The starting design is a 90-residue minibinder that lays its first helix against a beta-phosphoglucomutase family hydrolase from Actinomycetes.

Target sequence: MTDTGPLHDAAIFDLDGVLVDTARLHWRAWSEVAGEYGFAPGDDVAEAVKGVGRTAAVAIVFRSGGVALGEAEAHVAADRKNTLYQRYLADLGSADLLPGAVETLETLRAWGLPIGLASASRSAREVLARTGIEDYFDAIVDGTVISQAKPDPAVFLEAAVRLGVLPWQAVVFEDASAGVEGARRAGCHVVGIGDPGVLAAADTVVASLESAPLTELFRKHVP

Starting binder sequence: MSKEERKRRRDLIEFAVRVIQFINSEALDGDDGQEEKKLEIEYPPEQFEIFERFKEILEEVRENFDTGDRFEFEKIESDDDKRVIIRRYR

Modelled complex:
Amino acid sequence: MTDTGPLHDAAIFDLDGVLVDTARLHWRAWSEVAGEYGFAPGDDVAEAVKGVGRTAAVAIVFRSGGVALGEAEAHVAADRKNTLYQRYLADLGSADLLPGAVETLETLRAWGLPIGLASASRSAREVLARTGIEDYFDAIVDGTVISQAKPDPAVFLEAAVRLGVLPWQAVVFEDASAGVEGARRAGCHVVGIGDPGVLAAADTVVASLESAPLTELFRKHVP
Amino acid sequence: MSKEERKRRRDLIEFAVRVIQFINSEALDGDDGQEEKKLEIEYPPEQFEIFERFKEILEEVRENFDTGDRFEFEKIESDDDKRVIIRRYR
Repeated sequence: MTDTGPLHDAAIFDLDGVLVDTARLHWRAWSEVAGEYGFAPGDDVAEAVKGVGRTAAVAIVFRSGGVALGEAEAHVAADRKNTLYQRYLADLGSADLLPGAVETLETLRAWGLPIGLASASRSAREVLARTGIEDYFDAIVDGTVISQAKPDPAVFLEAAVRLGVLPWQAVVFEDASAGVEGARRAGCHVVGIGDPGVLAAADTVVASLESAPLTELFRKHVP
Repeated sequence: MSKEERKRRRDLIEFAVRVIQFINSEALDGDDGQEEKKLEIEYPPEQFEIFERFKEILEEVRENFDTGDRFEFEKIESDDDKRVIIRRYR
């Protein structure tokens, strides 16, 4: 329970909100849909829709604008949002990488650590390719491979298998409480990216990958 | 690493994953919710030593799973039957 756990021999990354700012694209899509209905949602709404299901997100966005939608039109708005989001993915590039993403991946690669991706997204390979970071990953586990949603540990367990490590030899980087819980259930060491109050179940929480304690986490591999 | 060492490591990792999935199953709430569940794994006899060593490793890291449950390994070896049963107790 104190300071010495198993040595860490691999890194596993969530995609959205850790490596790539796809939350911004979701929000851009919602902002555009809201504009088509005559209102502009505030930044508090942007945070509230992170990680929620499609129906809940429509309700949050449209309630914030004082616009009542029937069930059928809520479905239309959600479909419109998804169409816009898919178009925005086409414009994704290296400018959409989050702070510290490339630097972290380069550091770990230079230390010889295997690197995996554990994402719920079915478009993860496209996102990695468009942002220029696909070649860092020795294993990519996404929604086309594992259907169980976080906090189910399946996506992290599969990544560990593909990387050739025991789960507790992997460090997971996550920005959402469900992902932190899934990684803990997998037996992985967990670094949360974001708010320490939201991500309290993580072993360490940092504001961004720029602040991740890589030397401490992977000390056996440091030259 | 030899082909034999890579296979043993993969087998150990896959065994660990199956145990972790068993630990995380909802069966305590969806079964009788009480006493005992089991996971039954068949594996080649030449891999028994690897899996028995793994039970020691699993006990070392058991606290990471925050269940409080106890696990016992039962080895069944007969002419037609070679498997390990992992029993979970509350």

All structures and effects on binding described here are computed predictions, not laboratory measurements.

On the binder's first helix, I13, V17 and I20 cover a hydrophobic target patch that includes L157, V161, L166 and P167. Flanking them, R9 and N24 hydrogen-bond to the target backbone. Binder V61, in the second helix, meets target W168, and loop residue F65 rests against target G187. Throughout, residues numbered above 90 are the target's. Each candidate makes one mutation in the parent sequence, the best design up to that point.

## Position 17, methionine

What does V17M do in the binder's first helix?

Predicted affinity falls, so the parent sequence keeps valine. V17 sits against target L157, while methionine reaches both L157 and V161. The extra contact brings no benefit, perhaps because a long, flexible side chain fits less neatly than a compact, branched one.

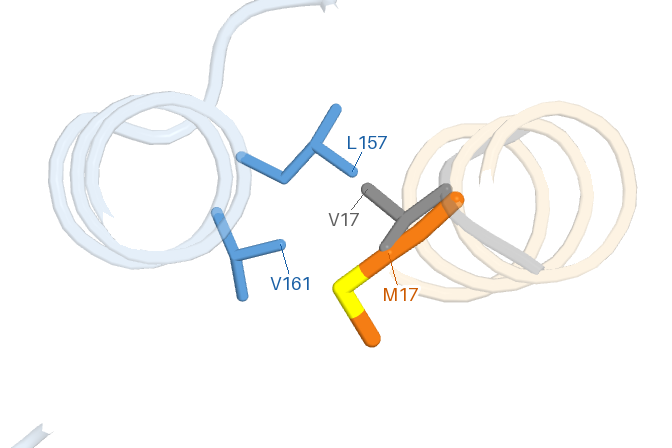
V17M beside target L157 and V161, with the old side chain in gray, the new one in orange and target residues in blue. The close-ups each come from a single predicted structure, whose polar contacts are dashed; the discussion ignores those that don't recur across predictions.

## Position 13, aspartate

How does I13D fare, one helical turn earlier?

It is predicted to be severely damaging and is dropped. Isoleucine lies across target V161, G164, V165 and L166; with aspartate, the binder cannot be placed reliably. Burying a negative charge against this largely nonpolar surface is probably costly.

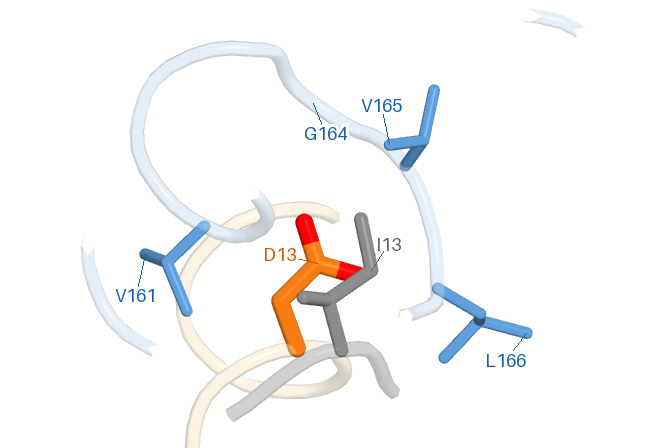
I13D with target V161, G164, V165 and L166.

## Position 57, leucine

What comes of I57L in the second helix?

The mutation is predicted to be tolerated, with no clear gain, and I57 stays. Isoleucine only grazes target W168, whereas leucine meets it more fully. These equally sized hydrophobic side chains seem interchangeable here.

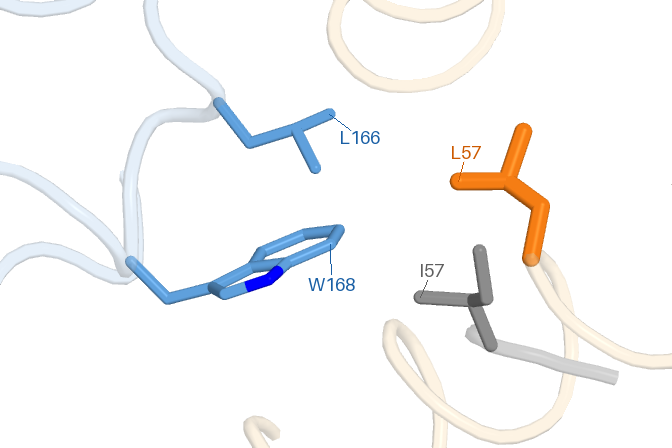
I57L near target L166 and W168.

## Position 65, histidine

How does the design respond to F65H in the loop?

Predicted affinity rises, and this candidate becomes the parent sequence. Phenylalanine leans on target G187, while histidine lies against R185. A smaller ring that can form hydrogen bonds may be better suited to this polar edge of the site.

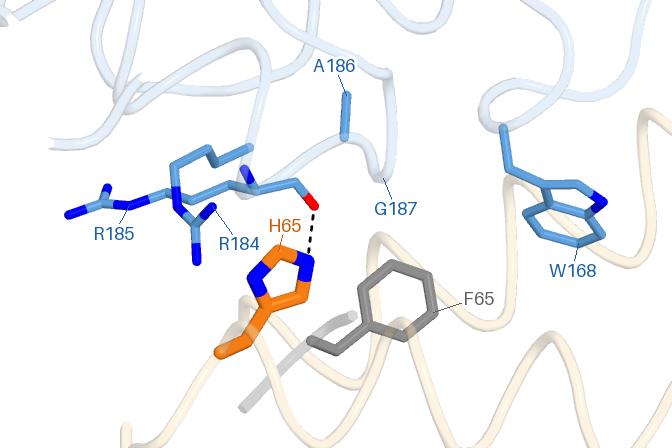
F65H among target W168, R184, R185, A186 and G187.

## Position 17, alanine

With H65 in place, what is the effect of V17A?

The candidate is less likely to bind, by the model, and is set aside. Valine's firm contact with target L157 gives way to faint contacts with L157 and V161. Binder Q21 settles against L157, but apparently cannot make up for the lost hydrophobic bulk.

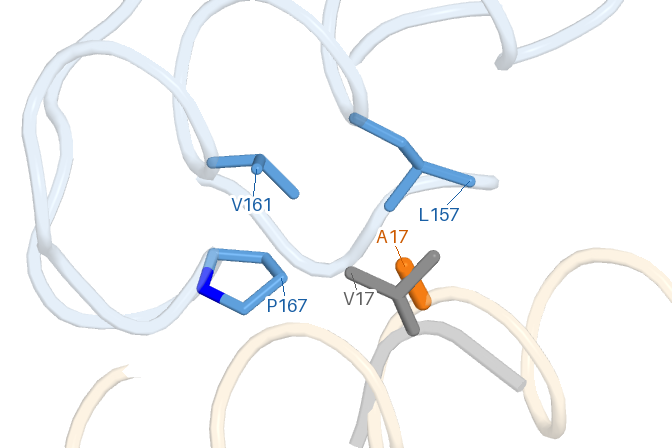
V17A with target L157, V161 and P167.

## Position 9, isoleucine

What happens with R9I, early in the first helix?

Predicted affinity falls sharply, and R9 is retained. In the parent sequence, arginine hydrogen-bonds to target Q169 and the backbone of G164. Isoleucine's side chain can form neither bond, and the binder's placement becomes uncertain, suggesting that these bonds anchor this end of the helix.

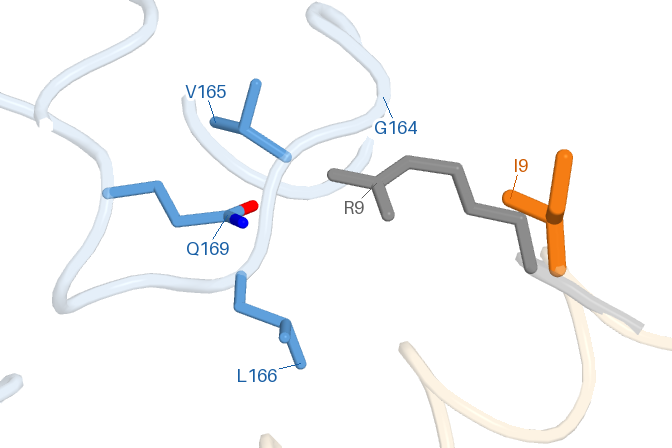
R9I laid onto the parent's pose, with target G164, V165, L166 and Q169.

## Position 24, arginine

What about N24R, toward the other end of that helix?

By the model, this candidate is far less likely to bind, so N24 remains. Asparagine fits against target P153 and R185 and hydrogen-bonds to the R185 backbone. Arginine yields no convincing bound arrangement; it may be too long to keep that bond, and R185 may repel its charge.

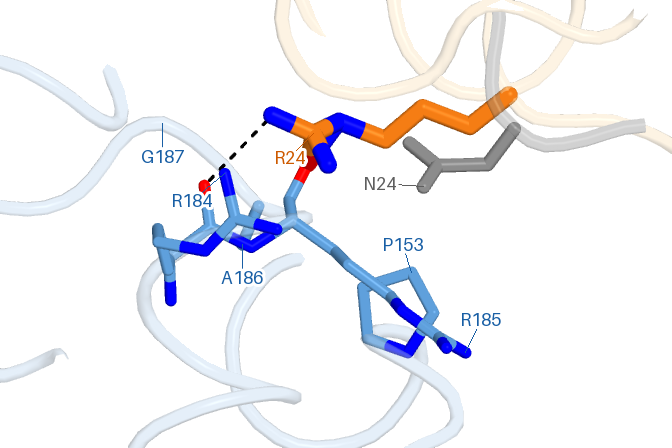
N24R near target P153, R184, R185, A186 and G187.

## Position 17, serine

How does V17S compare with the parent sequence?

It is predicted to be very damaging and is discarded. Where valine covers target L157, serine leaves the binder without a dependable position. Being both small and polar, it probably adds the cost of burying a hydroxyl to the loss of bulk seen with alanine.

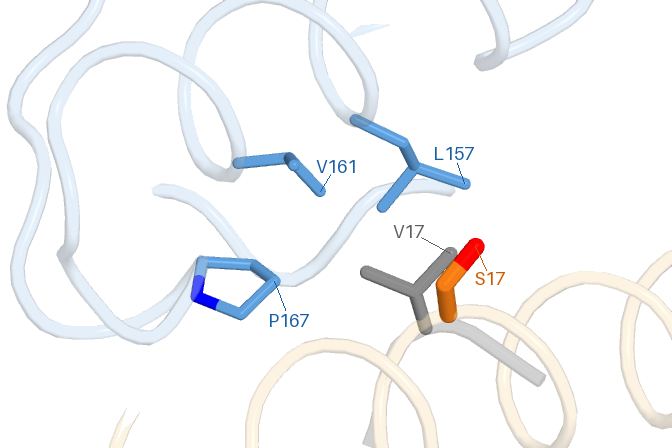
V17S laid onto the parent's pose, with target L157, V161 and P167.

## Position 16, isoleucine

What does A16I change in the middle of the first helix?

Predicted affinity holds about level, and the parent sequence keeps A16. Alanine touches target W168, while isoleucine also reaches L166 and P167. Elsewhere, binder N64 gains packing and hydrogen bonds with target R184. There appears to be room for a larger hydrophobic residue, though the contacts do not explain the lack of benefit.

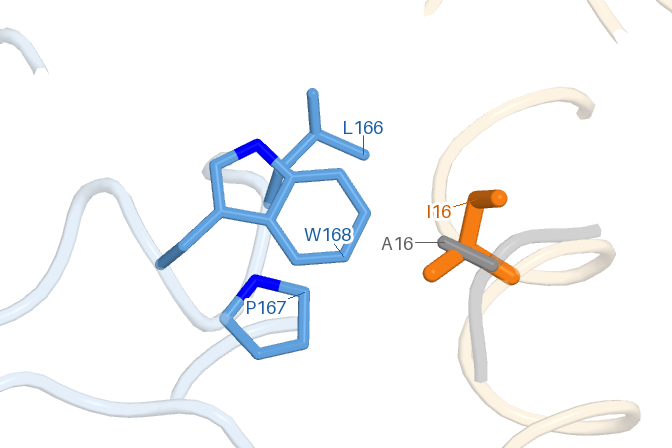
A16I beside target L166, P167 and W168.

## Position 21, tyrosine

What follows from Q21Y in the first helix?

The mutation is predicted to be damaging and is not carried forward. Glutamine only brushes target L157 in the parent sequence, whereas tyrosine presses against A154 and L157. The rigid ring may be awkward to accommodate, but the contacts give no clear reason.

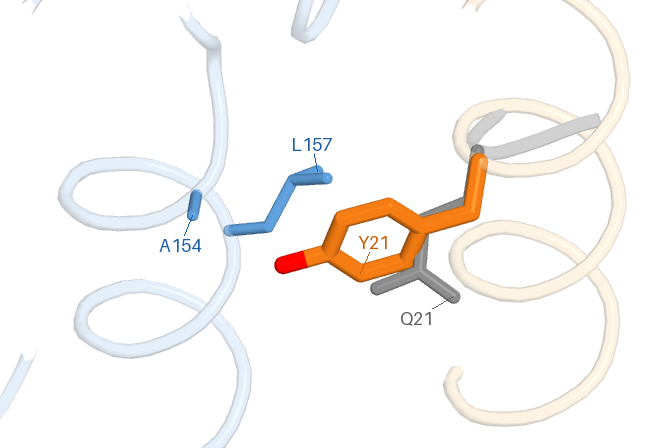
Q21Y with target A154 and L157.

## Position 21, alanine

And how does Q21A do at the same spot?

Predicted affinity falls, so Q21 stays. Alanine skims target L157 much as glutamine does, and binder V17 gains contact with target V161. Neither observation accounts for the decline. Since tyrosine also loses ground, a flexible polar residue may suit this partly engaged position.

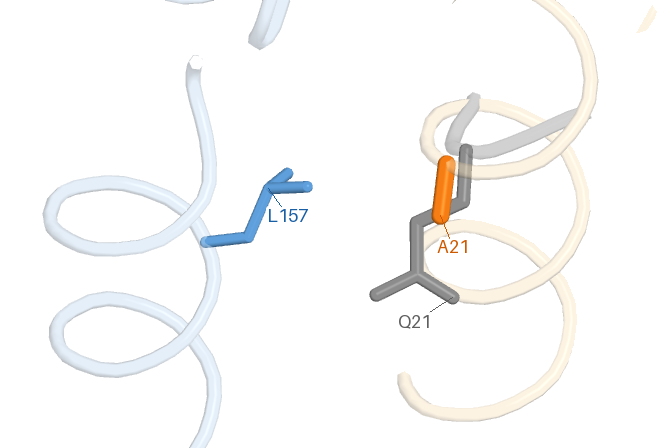
Q21A next to target L157.

## Position 20, glutamine

Where does I20Q, in the first helix, leave the design?

The model makes it much less likely to bind, and I20 is kept. Isoleucine nestles among target L157, P167 and A186, while the glutamine candidate gives no trustworthy complex. Those nonpolar side chains offer an amide no hydrogen bonds, which probably makes it costly to bury.

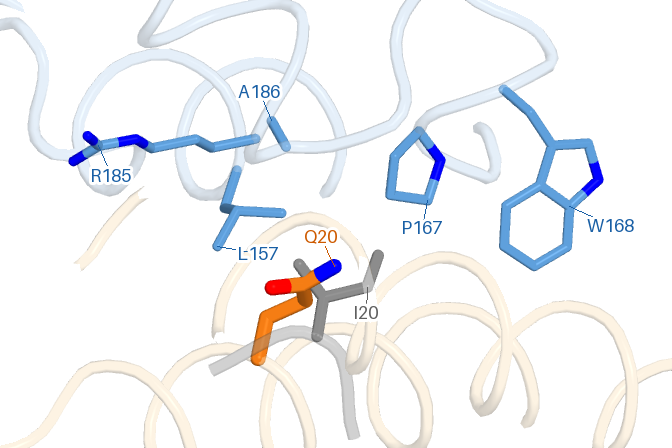
I20Q among target L157, P167, W168, R185 and A186.

## Position 13, glutamine

What is the result of I13Q in the same helix?

Predicted affinity falls steeply, leaving the parent sequence unchanged. Isoleucine spans target V161 and G164 through L166, but with glutamine no clear binding mode emerges. Because neutral glutamine fares badly as well as aspartate, the position seems to need hydrophobic character, beyond simply being uncharged.

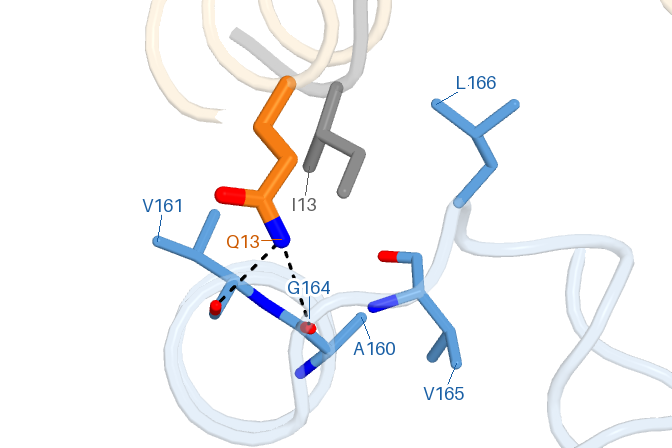
I13Q with target A160, V161, G164, V165 and L166.

## Position 16, glutamine

How does the first helix take A16Q?

This mutation is predicted to be highly damaging, so alanine remains. A16 sits against target W168, whereas the candidate has no well-defined position on the target. Isoleucine is tolerated here, which points to polarity more than size as the likely problem.

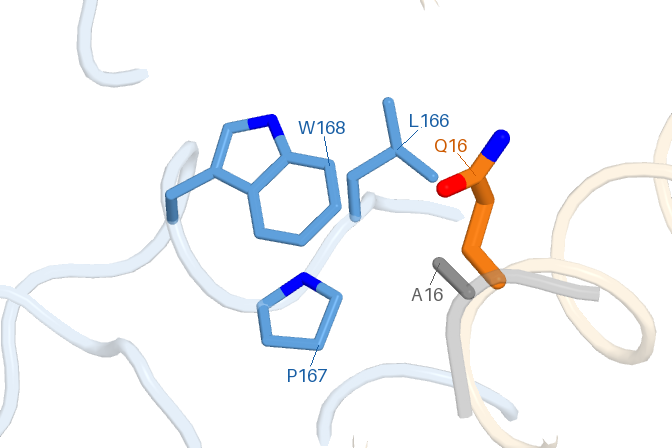
A16Q beside target L166, P167 and W168.

## Position 60, arginine

What does E60R do in the second helix?

It is predicted to be advantageous, and the candidate becomes the parent sequence. Glutamate has no consistent contact with the target. Arginine forms a salt bridge with D203, hydrogen-bonds to the C188 backbone, and lies along R184, with which it shares a backbone hydrogen bond.

Nearby, binder V61 gains contact with target R185, E63 forms a salt bridge with R184, and N64 hydrogen-bonds to E181. This network plausibly outweighs the repulsion between the neighbouring positive charges of R60 and R184.

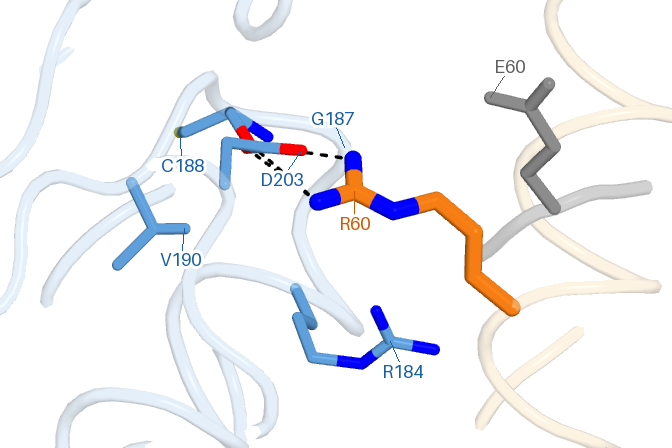
E60R, with the old binder laid onto the new pose, near target R184, G187, C188, V190 and D203.

## The resulting design

The best design overall carries F65H and E60R and, by the model, is far more likely to bind than the starting design. Its interface is predicted with confidence.

Final binder sequence: MSKEERKRRRDLIEFAVRVIQFINSEALDGDDGQEEKKLEIEYPPEQFEIFERFKEILERVRENHDTGDRFEFEKIESDDDKRVIIRRYR

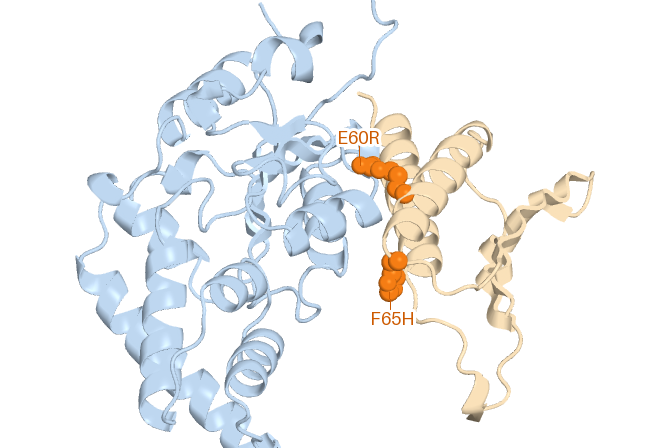
The whole final complex, with the target in pale blue, the binder in pale orange and the changed side chains, R60 and H65, as orange spheres.

## What does this target want from a binder?

The predictions favor a hydrophobic helix face over target L157, V161, L166 and P167. That means isoleucine at binder positions 13 and 20, valine at 17, and alanine or isoleucine at 16. Binder A16, I50, R53, F54 and I57 surround target W168, with leucine also tolerated at 57.

Around this core, they favor polar residues: R9 and N24 to hydrogen-bond to the target backbone, glutamine at 21, H65 beside target R185, and R60 reaching target D203.

They disfavor polar or charged residues at 13, 16, 17 and 20, a longer or shorter side chain at 17, tyrosine or alanine at 21, and the anchor replacements R9I and N24R. Added contact alone does not reliably raise predicted affinity; the side chain's size and chemistry also need to suit the surface it meets.